Side-chain changes in an antibody designed against a Flammeovirga mRNA interferase

A lysine stands out on one loop of the target, an mRNA interferase from Flammeovirga, with a greasy isoleucine on one side and an acidic aspartate on the other. The binder, an antibody Fv, is modelled across this loop and the nearby strands. All structures and effects described here are a model's predictions, plausible but unverified by experiment.

Target sequence: MKRGEIWLIDFDPSRGKEQKKVRPALIIGSDHLNGLPIRIILPITGTQRITHVAITASQDNGLIKDSFIDTVQIKSFSNERLIKKMGVIDNMTFAKVLAKVSHNLGLN

Starting design: VH: EVQLVESGGGLVQPGGSLRLSCAASGFSINDYDMHWVRQAPGKGLEWVAKIQASNGNTYYADSVKGRFTISADTSKNTAYLQMNSLRAEDTAVYYCSRDLSGGTSNYLAYWGQGTLVTVSS VL: DIQMTQSPSSLSASVGDRVTITCRASQDIDIEVAWYQQKPGKAPKLLIYSDSTLQSGVPSRFSGSRSGTDFTLTISSLQPEDFATYYCQQDSPVLLPTFGQGTKVEIK

Here is the predicted structure of the unmutated complex.
Amino acid sequence: MKRGEIWLIDFDPSRGKEQKKVRPALIIGSDHLNGLPIRIILPITGTQRITHVAITASQDNGLIKDSFIDTVQIKSFSNERLIKKMGVIDNMTFAKVLAKVSHNLGLN
Amino acid sequence: EVQLVESGGGLVQPGGSLRLSCAASGFSINDYDMHWVRQAPGKGLEWVAKIQASNGNTYYADSVKGRFTISADTSKNTAYLQMNSLRAEDTAVYYCSRDLSGGTSNYLAYWGQGTLVTVSS
Amino acid sequence: DIQMTQSPSSLSASVGDRVTITCRASQDIDIEVAWYQQKPGKAPKLLIYSDSTLQSGVPSRFSGSRSGTDFTLTISSLQPEDFATYYCQQDSPVLLPTFGQGTKVEIK
């Protein structure tokens, strides 16, 4: 579970229920934090917003359709919620994501 | 006006091969995802495959993976479905379709008339 | 691993009736739904996408809604041209597209 990986994540903590809310997400937390039992992530959605960064679907990232990375809803999830690795984001798109997150946090 | 015209359907024996064509007009296939959807006689719709023509990225239903190949020739504005190792259960009308929004959804806004493929001895 | 189950499989109705067709997803895994109409010997026609957005040129008597993993197509006052088979189709960034099995609407 490394930075830049895209994972299916359980956003609803209900165990054993048919109503799990599973969504794709991008791991953005630095790899020096990987000793922790949590990961810092951004959700991926099908909805375009001005605050989202577009990502083109590919075999490398595992997405089925072009999607959008929500750079506002930064979340910290327990590693137990990470279900399955879908793939890895390309460097150009990841750079855009990090630039947008930095802007949103007032670091630029 | 957007038009999609399928061709290349016909009768083929089990184990045989067939290549379907989908000629597009009124838009550039380079800007959209092109899909194939099939319908067996008297049955429902089954999604088969798609291609993002701009980058050649492809996706397949499990039922056809390894046997069918979707491709695109943007200079001819045409998508293709190469069907190999055909089986009786591949008998269907094959529709070509274009997505609504250029790759951000799999909603199938435009459809061709379909071409019939019959796999029979 | 998702199933889109339509109900009913068929129904009989009279002109002017309110008709409701339901499509249920077996899991909540980032799904939106489209609805298609198909008449015999014709290609399907897109009616509704993104659960409830009406495609251009589609009459306003058609509407779509969702509640959790239940998606509904409603025809508020059935017309003679509405006797057809209707399909739902899921759209997701993580799942290949799949159709429901169809609902045939017949004249009573």

Residues are numbered sequentially along each chain, not by an antibody scheme. At the start, target Lys65 forms a salt bridge with light-chain Asp91, and both antibody chains reach its neighbour Ile64. The heavy chain hydrogen-bonds to target Asp66, while the light chain covers target Val22 and Arg23. Each trial makes one change to the template, meaning the best design so far, and is judged against it.

Trial 1 makes the light-chain change P93W, in CDR-L3, and binding is predicted to drop sharply. The proline rests against target Lys65, and its backbone hydrogen-bonds to that of target Ile64. With tryptophan, the model cannot place the antibody reliably, so the new contacts are unknown. Proline's compact ring restricts the backbone, and it probably holds this loop in a shape that fits.

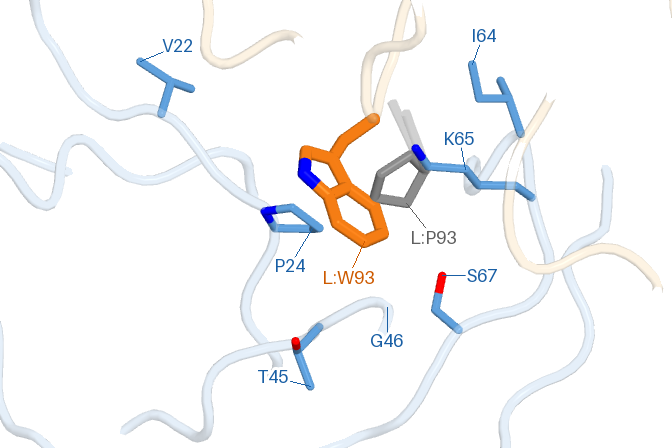
Light-chain P93W near target Pro24, Ile64 and Lys65, with the old side chain gray, the new one orange and target residues blue. These views use one predicted model apiece and draw its polar contacts as dashes; the text follows the consensus of the predictions, so the two can differ.

In trial 2, our model estimates that heavy-chain S105K, in CDR-H3, diminishes binding. The serine only grazes target Lys65. The new lysine gains a hydrogen bond to the backbone of target Gly46 but brings its positive charge close to Lys65, and heavy-chain Thr104 loses its packing against target Phe68. Repulsion and added bulk may together outweigh the new bond.

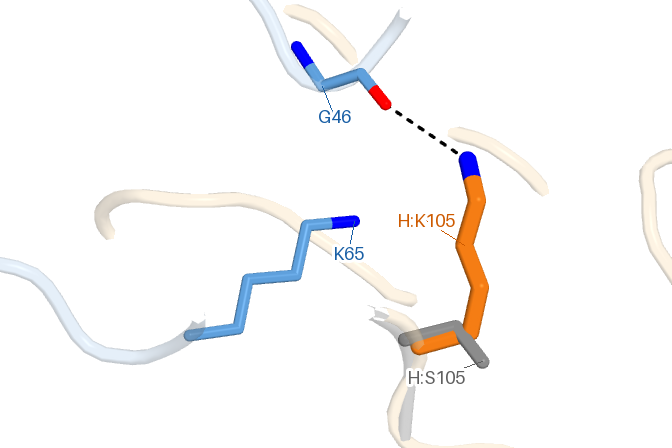
Heavy-chain S105K with target Gly46 and Lys65.

In trial 3, engagement of the target by the light-chain S92Y variant is expected to wane greatly. This CDR-L3 serine brushes target Ile64 and Lys65, whereas the tyrosine variant yields no trustworthy arrangement of the complex. Slight contact does not imply spare room, and a ring here may crowd the adjoining residues that hold the target loop.

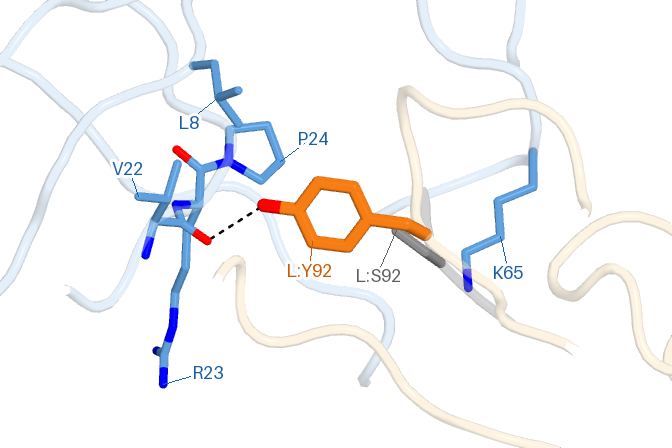
Light-chain S92Y with target Leu8, Val22, Arg23, Pro24 and Lys65.

Following heavy-chain Q52W in trial 4, the antibody is predicted to bind far more weakly. The glutamine, in CDR-H2, hydrogen-bonds to target Asp66, and with tryptophan the docking becomes uncertain. A broad, rigid ring plausibly fits poorly where a flexible polar chain reaches toward a carboxylate.

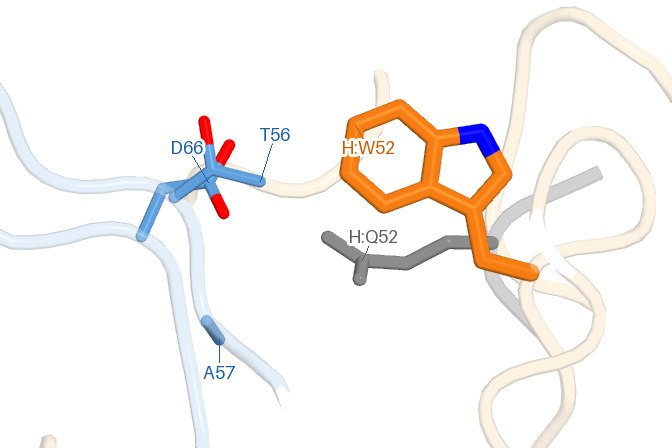
Heavy-chain Q52W with target Thr56, Ala57 and Asp66.

Given heavy-chain G102L in trial 5, computed binding drops steeply. This CDR-H3 glycine makes only glancing contact with target Asp66, and the leucine variant has no dependable placement. The contacts do not explain the loss, though the loop may need a backbone bend that glycine alone adopts easily.

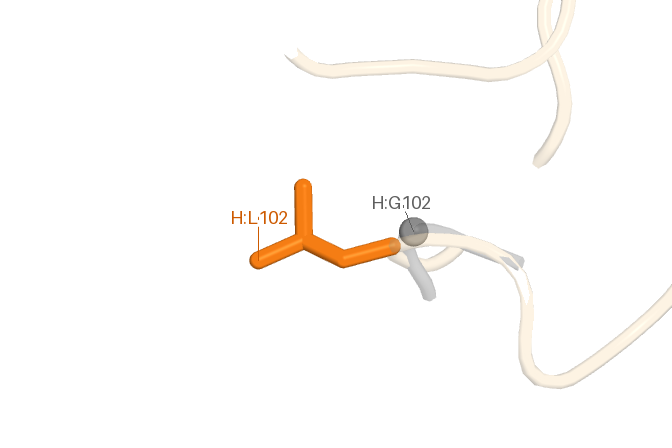
Heavy-chain G102L, with no target residue near enough to be drawn.

In trial 6, our model estimates that heavy-chain G103Y greatly diminishes binding. This next glycine in CDR-H3 shares a backbone-to-backbone hydrogen bond with target Asp66. With tyrosine, the model settles on no convincing complex. Pairing two backbones requires a close approach, which a large side chain could obstruct.

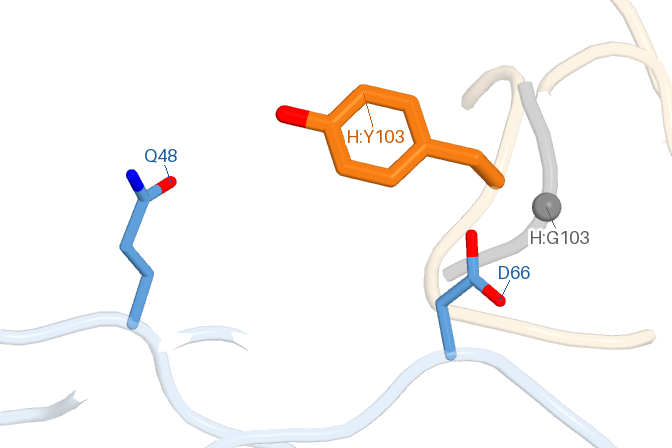
Heavy-chain G103Y with target Gln48 and Asp66.

In trial 7, modelled engagement by the light-chain I29L variant intensifies, and this design becomes the template. The CDR-L1 side chain lies against target Val22 both before and after, so the contacts alone give no reason. Leucine is the same size as isoleucine but branches farther from the backbone, which may let the loop sit more comfortably.

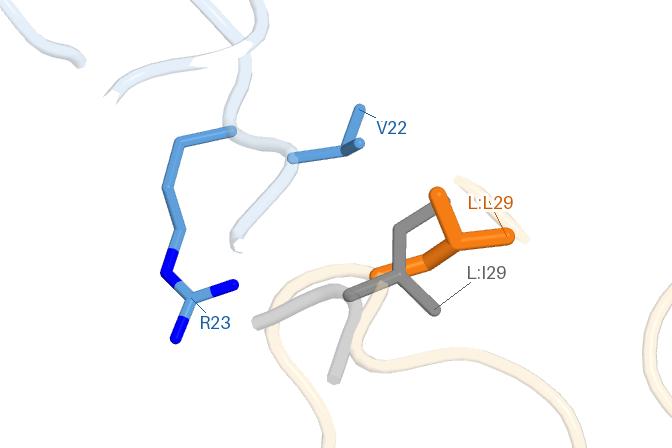
Light-chain I29L with target Val22 and Arg23.

Following light-chain S92H in trial 8, the antibody is expected to bind much more weakly. The serine's faint contact with target Ile64 and Lys65 again gives way to an uncertain complex. Histidine is smaller than tyrosine, yet it also fares badly, suggesting that this position has little room for a ring.

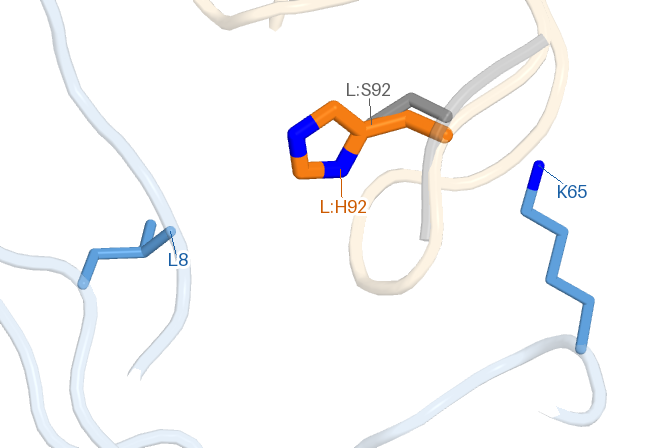
Light-chain S92H with target Leu8 and Lys65.

Given light-chain D28I in trial 9, predicted binding drops a long way. This CDR-L1 aspartate forms a salt bridge with target Arg23, while its backbone hydrogen-bonds to target Val22 and Arg23. The isoleucine variant cannot be positioned with confidence. A hydrocarbon cannot replace the charge pairing, a likely cause of the loss, and its branching might also disturb the backbone bonds.

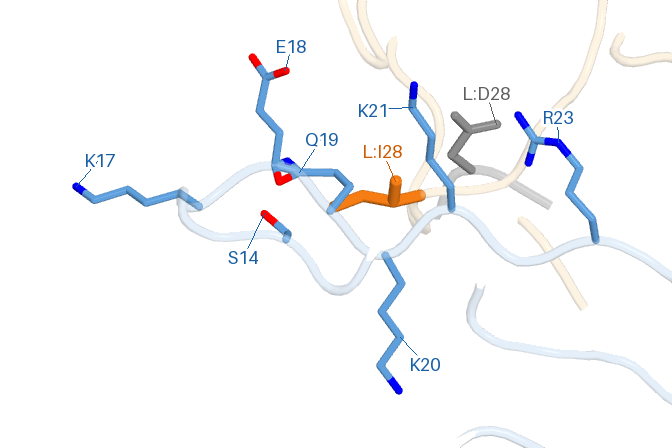
Light-chain D28I laid onto the template's pose, with target residues including Lys20, Lys21 and Arg23.

In trial 10, our model estimates that heavy-chain N106W severely diminishes binding. The asparagine, in CDR-H3, skims target Ile64 and Lys65, and no reliable complex emerges with tryptophan. The space beside this target loop may simply be too tight for so large a group.

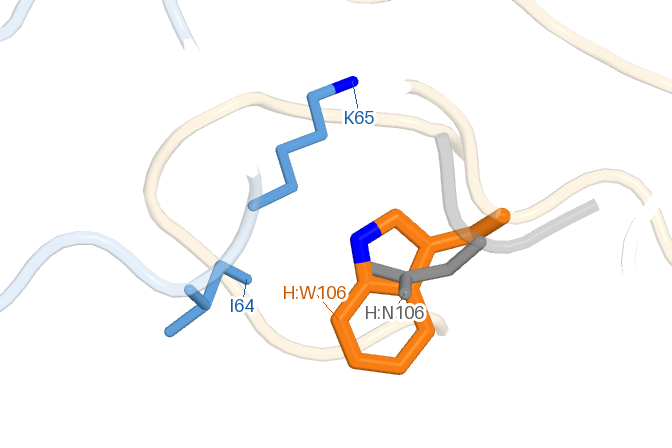
Heavy-chain N106W with target Ile64 and Lys65.

In trial 11, engagement by the heavy-chain D33E variant is predicted to intensify, and the change joins light-chain I29L in the template. Neither acid at this CDR-H1 position keeps a lasting contact with the target, and heavy-chain Gln52 even loses its hydrogen bond to target Asp66. The contacts therefore leave the gain unexplained. The longer side chain might act indirectly, by adjusting neighbouring loops.

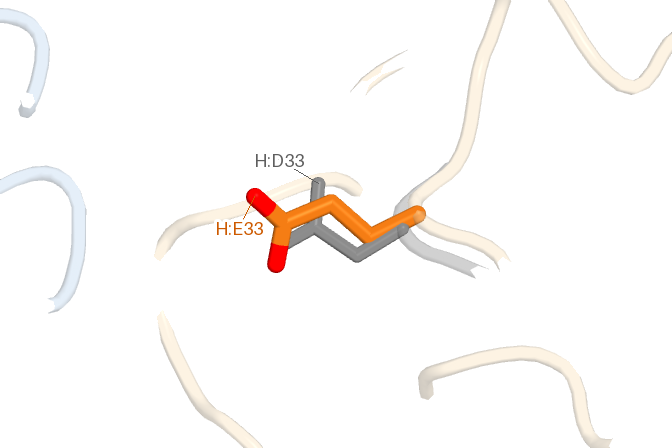
Heavy-chain D33E, with no target residue close enough to appear.

Following light-chain L29Y in trial 12, the antibody is computed to bind about as strongly as before, so the template keeps leucine. Tyrosine still leans on target Val22, and light-chain Asp28 gains a backbone-to-backbone hydrogen bond with target Lys20, without evident benefit. This position appears to tolerate a ring. Like leucine, tyrosine lacks isoleucine's branch next to the backbone.

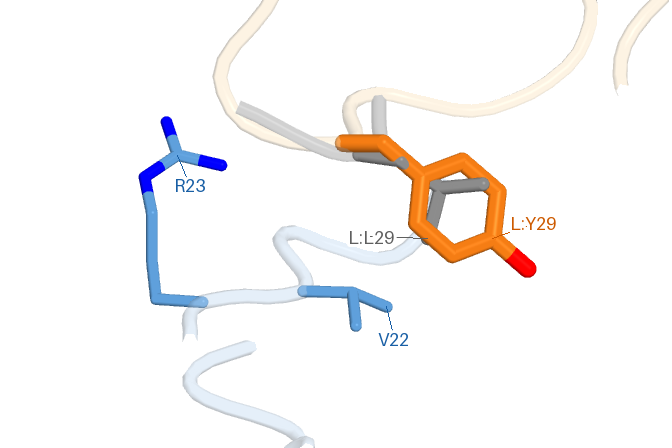
Light-chain L29Y with target Val22 and Arg23.

Given heavy-chain Q52R in trial 13, predicted binding rises, and the change is carried into the template. The glutamine by now has no persistent target contact, whereas arginine forms a salt bridge with target Asp66. Heavy-chain Tyr59 also gains packing against target Gln59. Arginine and the earlier tryptophan are both large, so flexibility and complementary charge probably separate them, although they are tested on different templates.

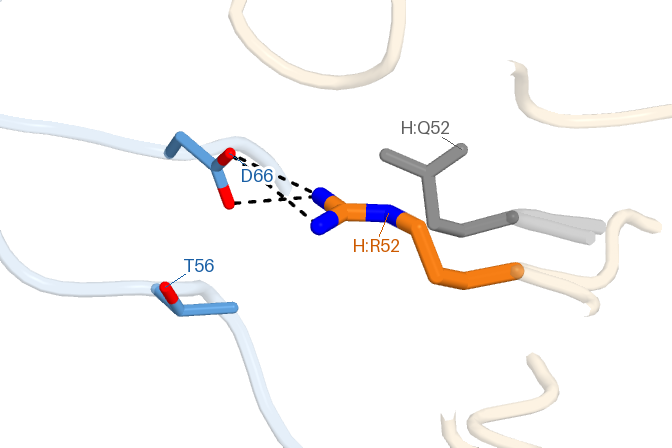
Heavy-chain Q52R with target Thr56 and Asp66.

In trial 14, our model estimates that light-chain L96S diminishes binding. The CDR-L3 leucine nestles against target Ile64, which serine hardly reaches. Shortening the side chain and making it polar likely gives up useful hydrophobic contact.

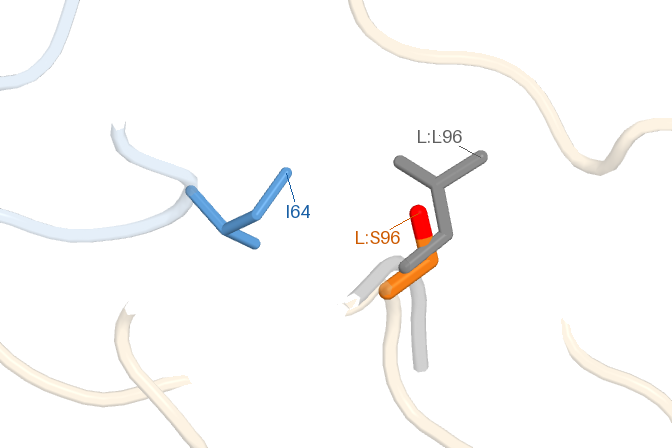
Light-chain L96S with target Ile64.

In trial 15, engagement by the heavy-chain S105F variant is expected to wane. Serine and phenylalanine both make only marginal contact with target Lys65, so the contacts offer little explanation. Since charged lysine and neutral phenylalanine each do worse than serine here, size may matter beyond any repulsion.

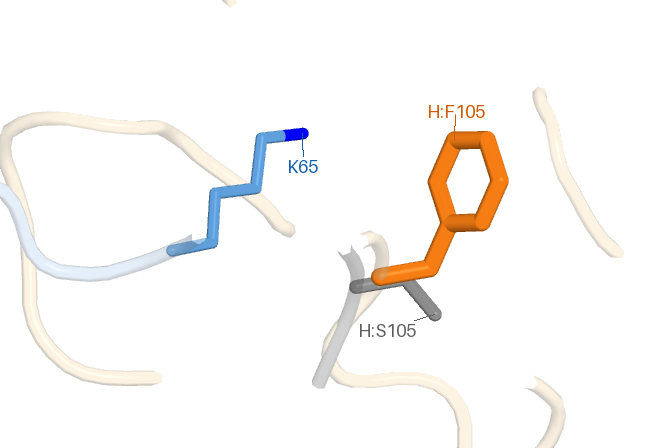
Heavy-chain S105F with target Lys65.

The best design overall combines light-chain I29L with heavy-chain D33E and Q52R. It is predicted to bind far better than the starting design, and its interface is modelled with confidence.

Final design: VH: EVQLVESGGGLVQPGGSLRLSCAASGFSINDYEMHWVRQAPGKGLEWVAKIRASNGNTYYADSVKGRFTISADTSKNTAYLQMNSLRAEDTAVYYCSRDLSGGTSNYLAYWGQGTLVTVSS VL: DIQMTQSPSSLSASVGDRVTITCRASQDLDIEVAWYQQKPGKAPKLLIYSDSTLQSGVPSRFSGSRSGTDFTLTISSLQPEDFATYYCQQDSPVLLPTFGQGTKVEIK

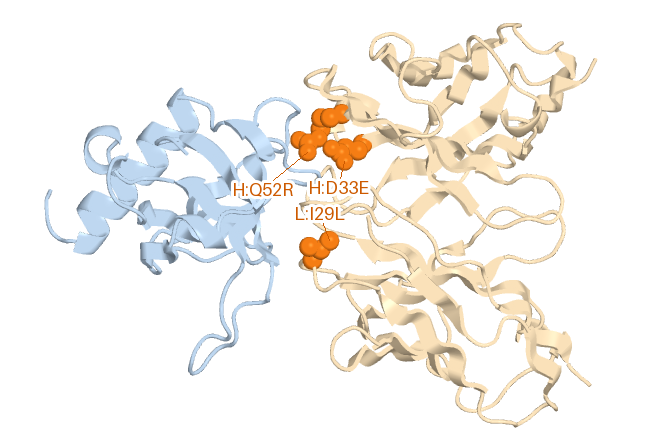
The whole final complex, with the target pale blue, the binder pale orange and the side chains that differ from the start as orange spheres.

The predictions favor a binder that meets the site's key charges with their opposites: light-chain Asp28 and Asp30 for target Arg23, light-chain Asp91 for target Lys65, and heavy-chain Arg52 for target Asp66. They also favor hydrophobic cover, with light-chain Leu96 on target Ile64 and leucine or tyrosine at light-chain position 29 on target Val22. Glutamate is preferred to aspartate at heavy-chain position 33, for reasons that remain unclear.

Other contacts persist without being tested. Light-chain Val94 sits against target Leu8, Pro24 and Met86, while heavy-chain Lys50, Asn57, Thr58 and Tyr59 hydrogen-bond along the target loop from Ala57 to Ile64. The roles of light-chain Asp30 and Asp91 likewise rest on modelled contacts alone.

Around target Ile64 to Asp66, the predictions favor keeping the compact residues: light-chain Ser92 and Pro93, and heavy-chain Gly102, Gly103, Ser105 and Asn106. They argue against adding bulk at those positions, putting tryptophan at heavy-chain position 52, placing a positive charge beside target Lys65, or removing the acid at light-chain position 28.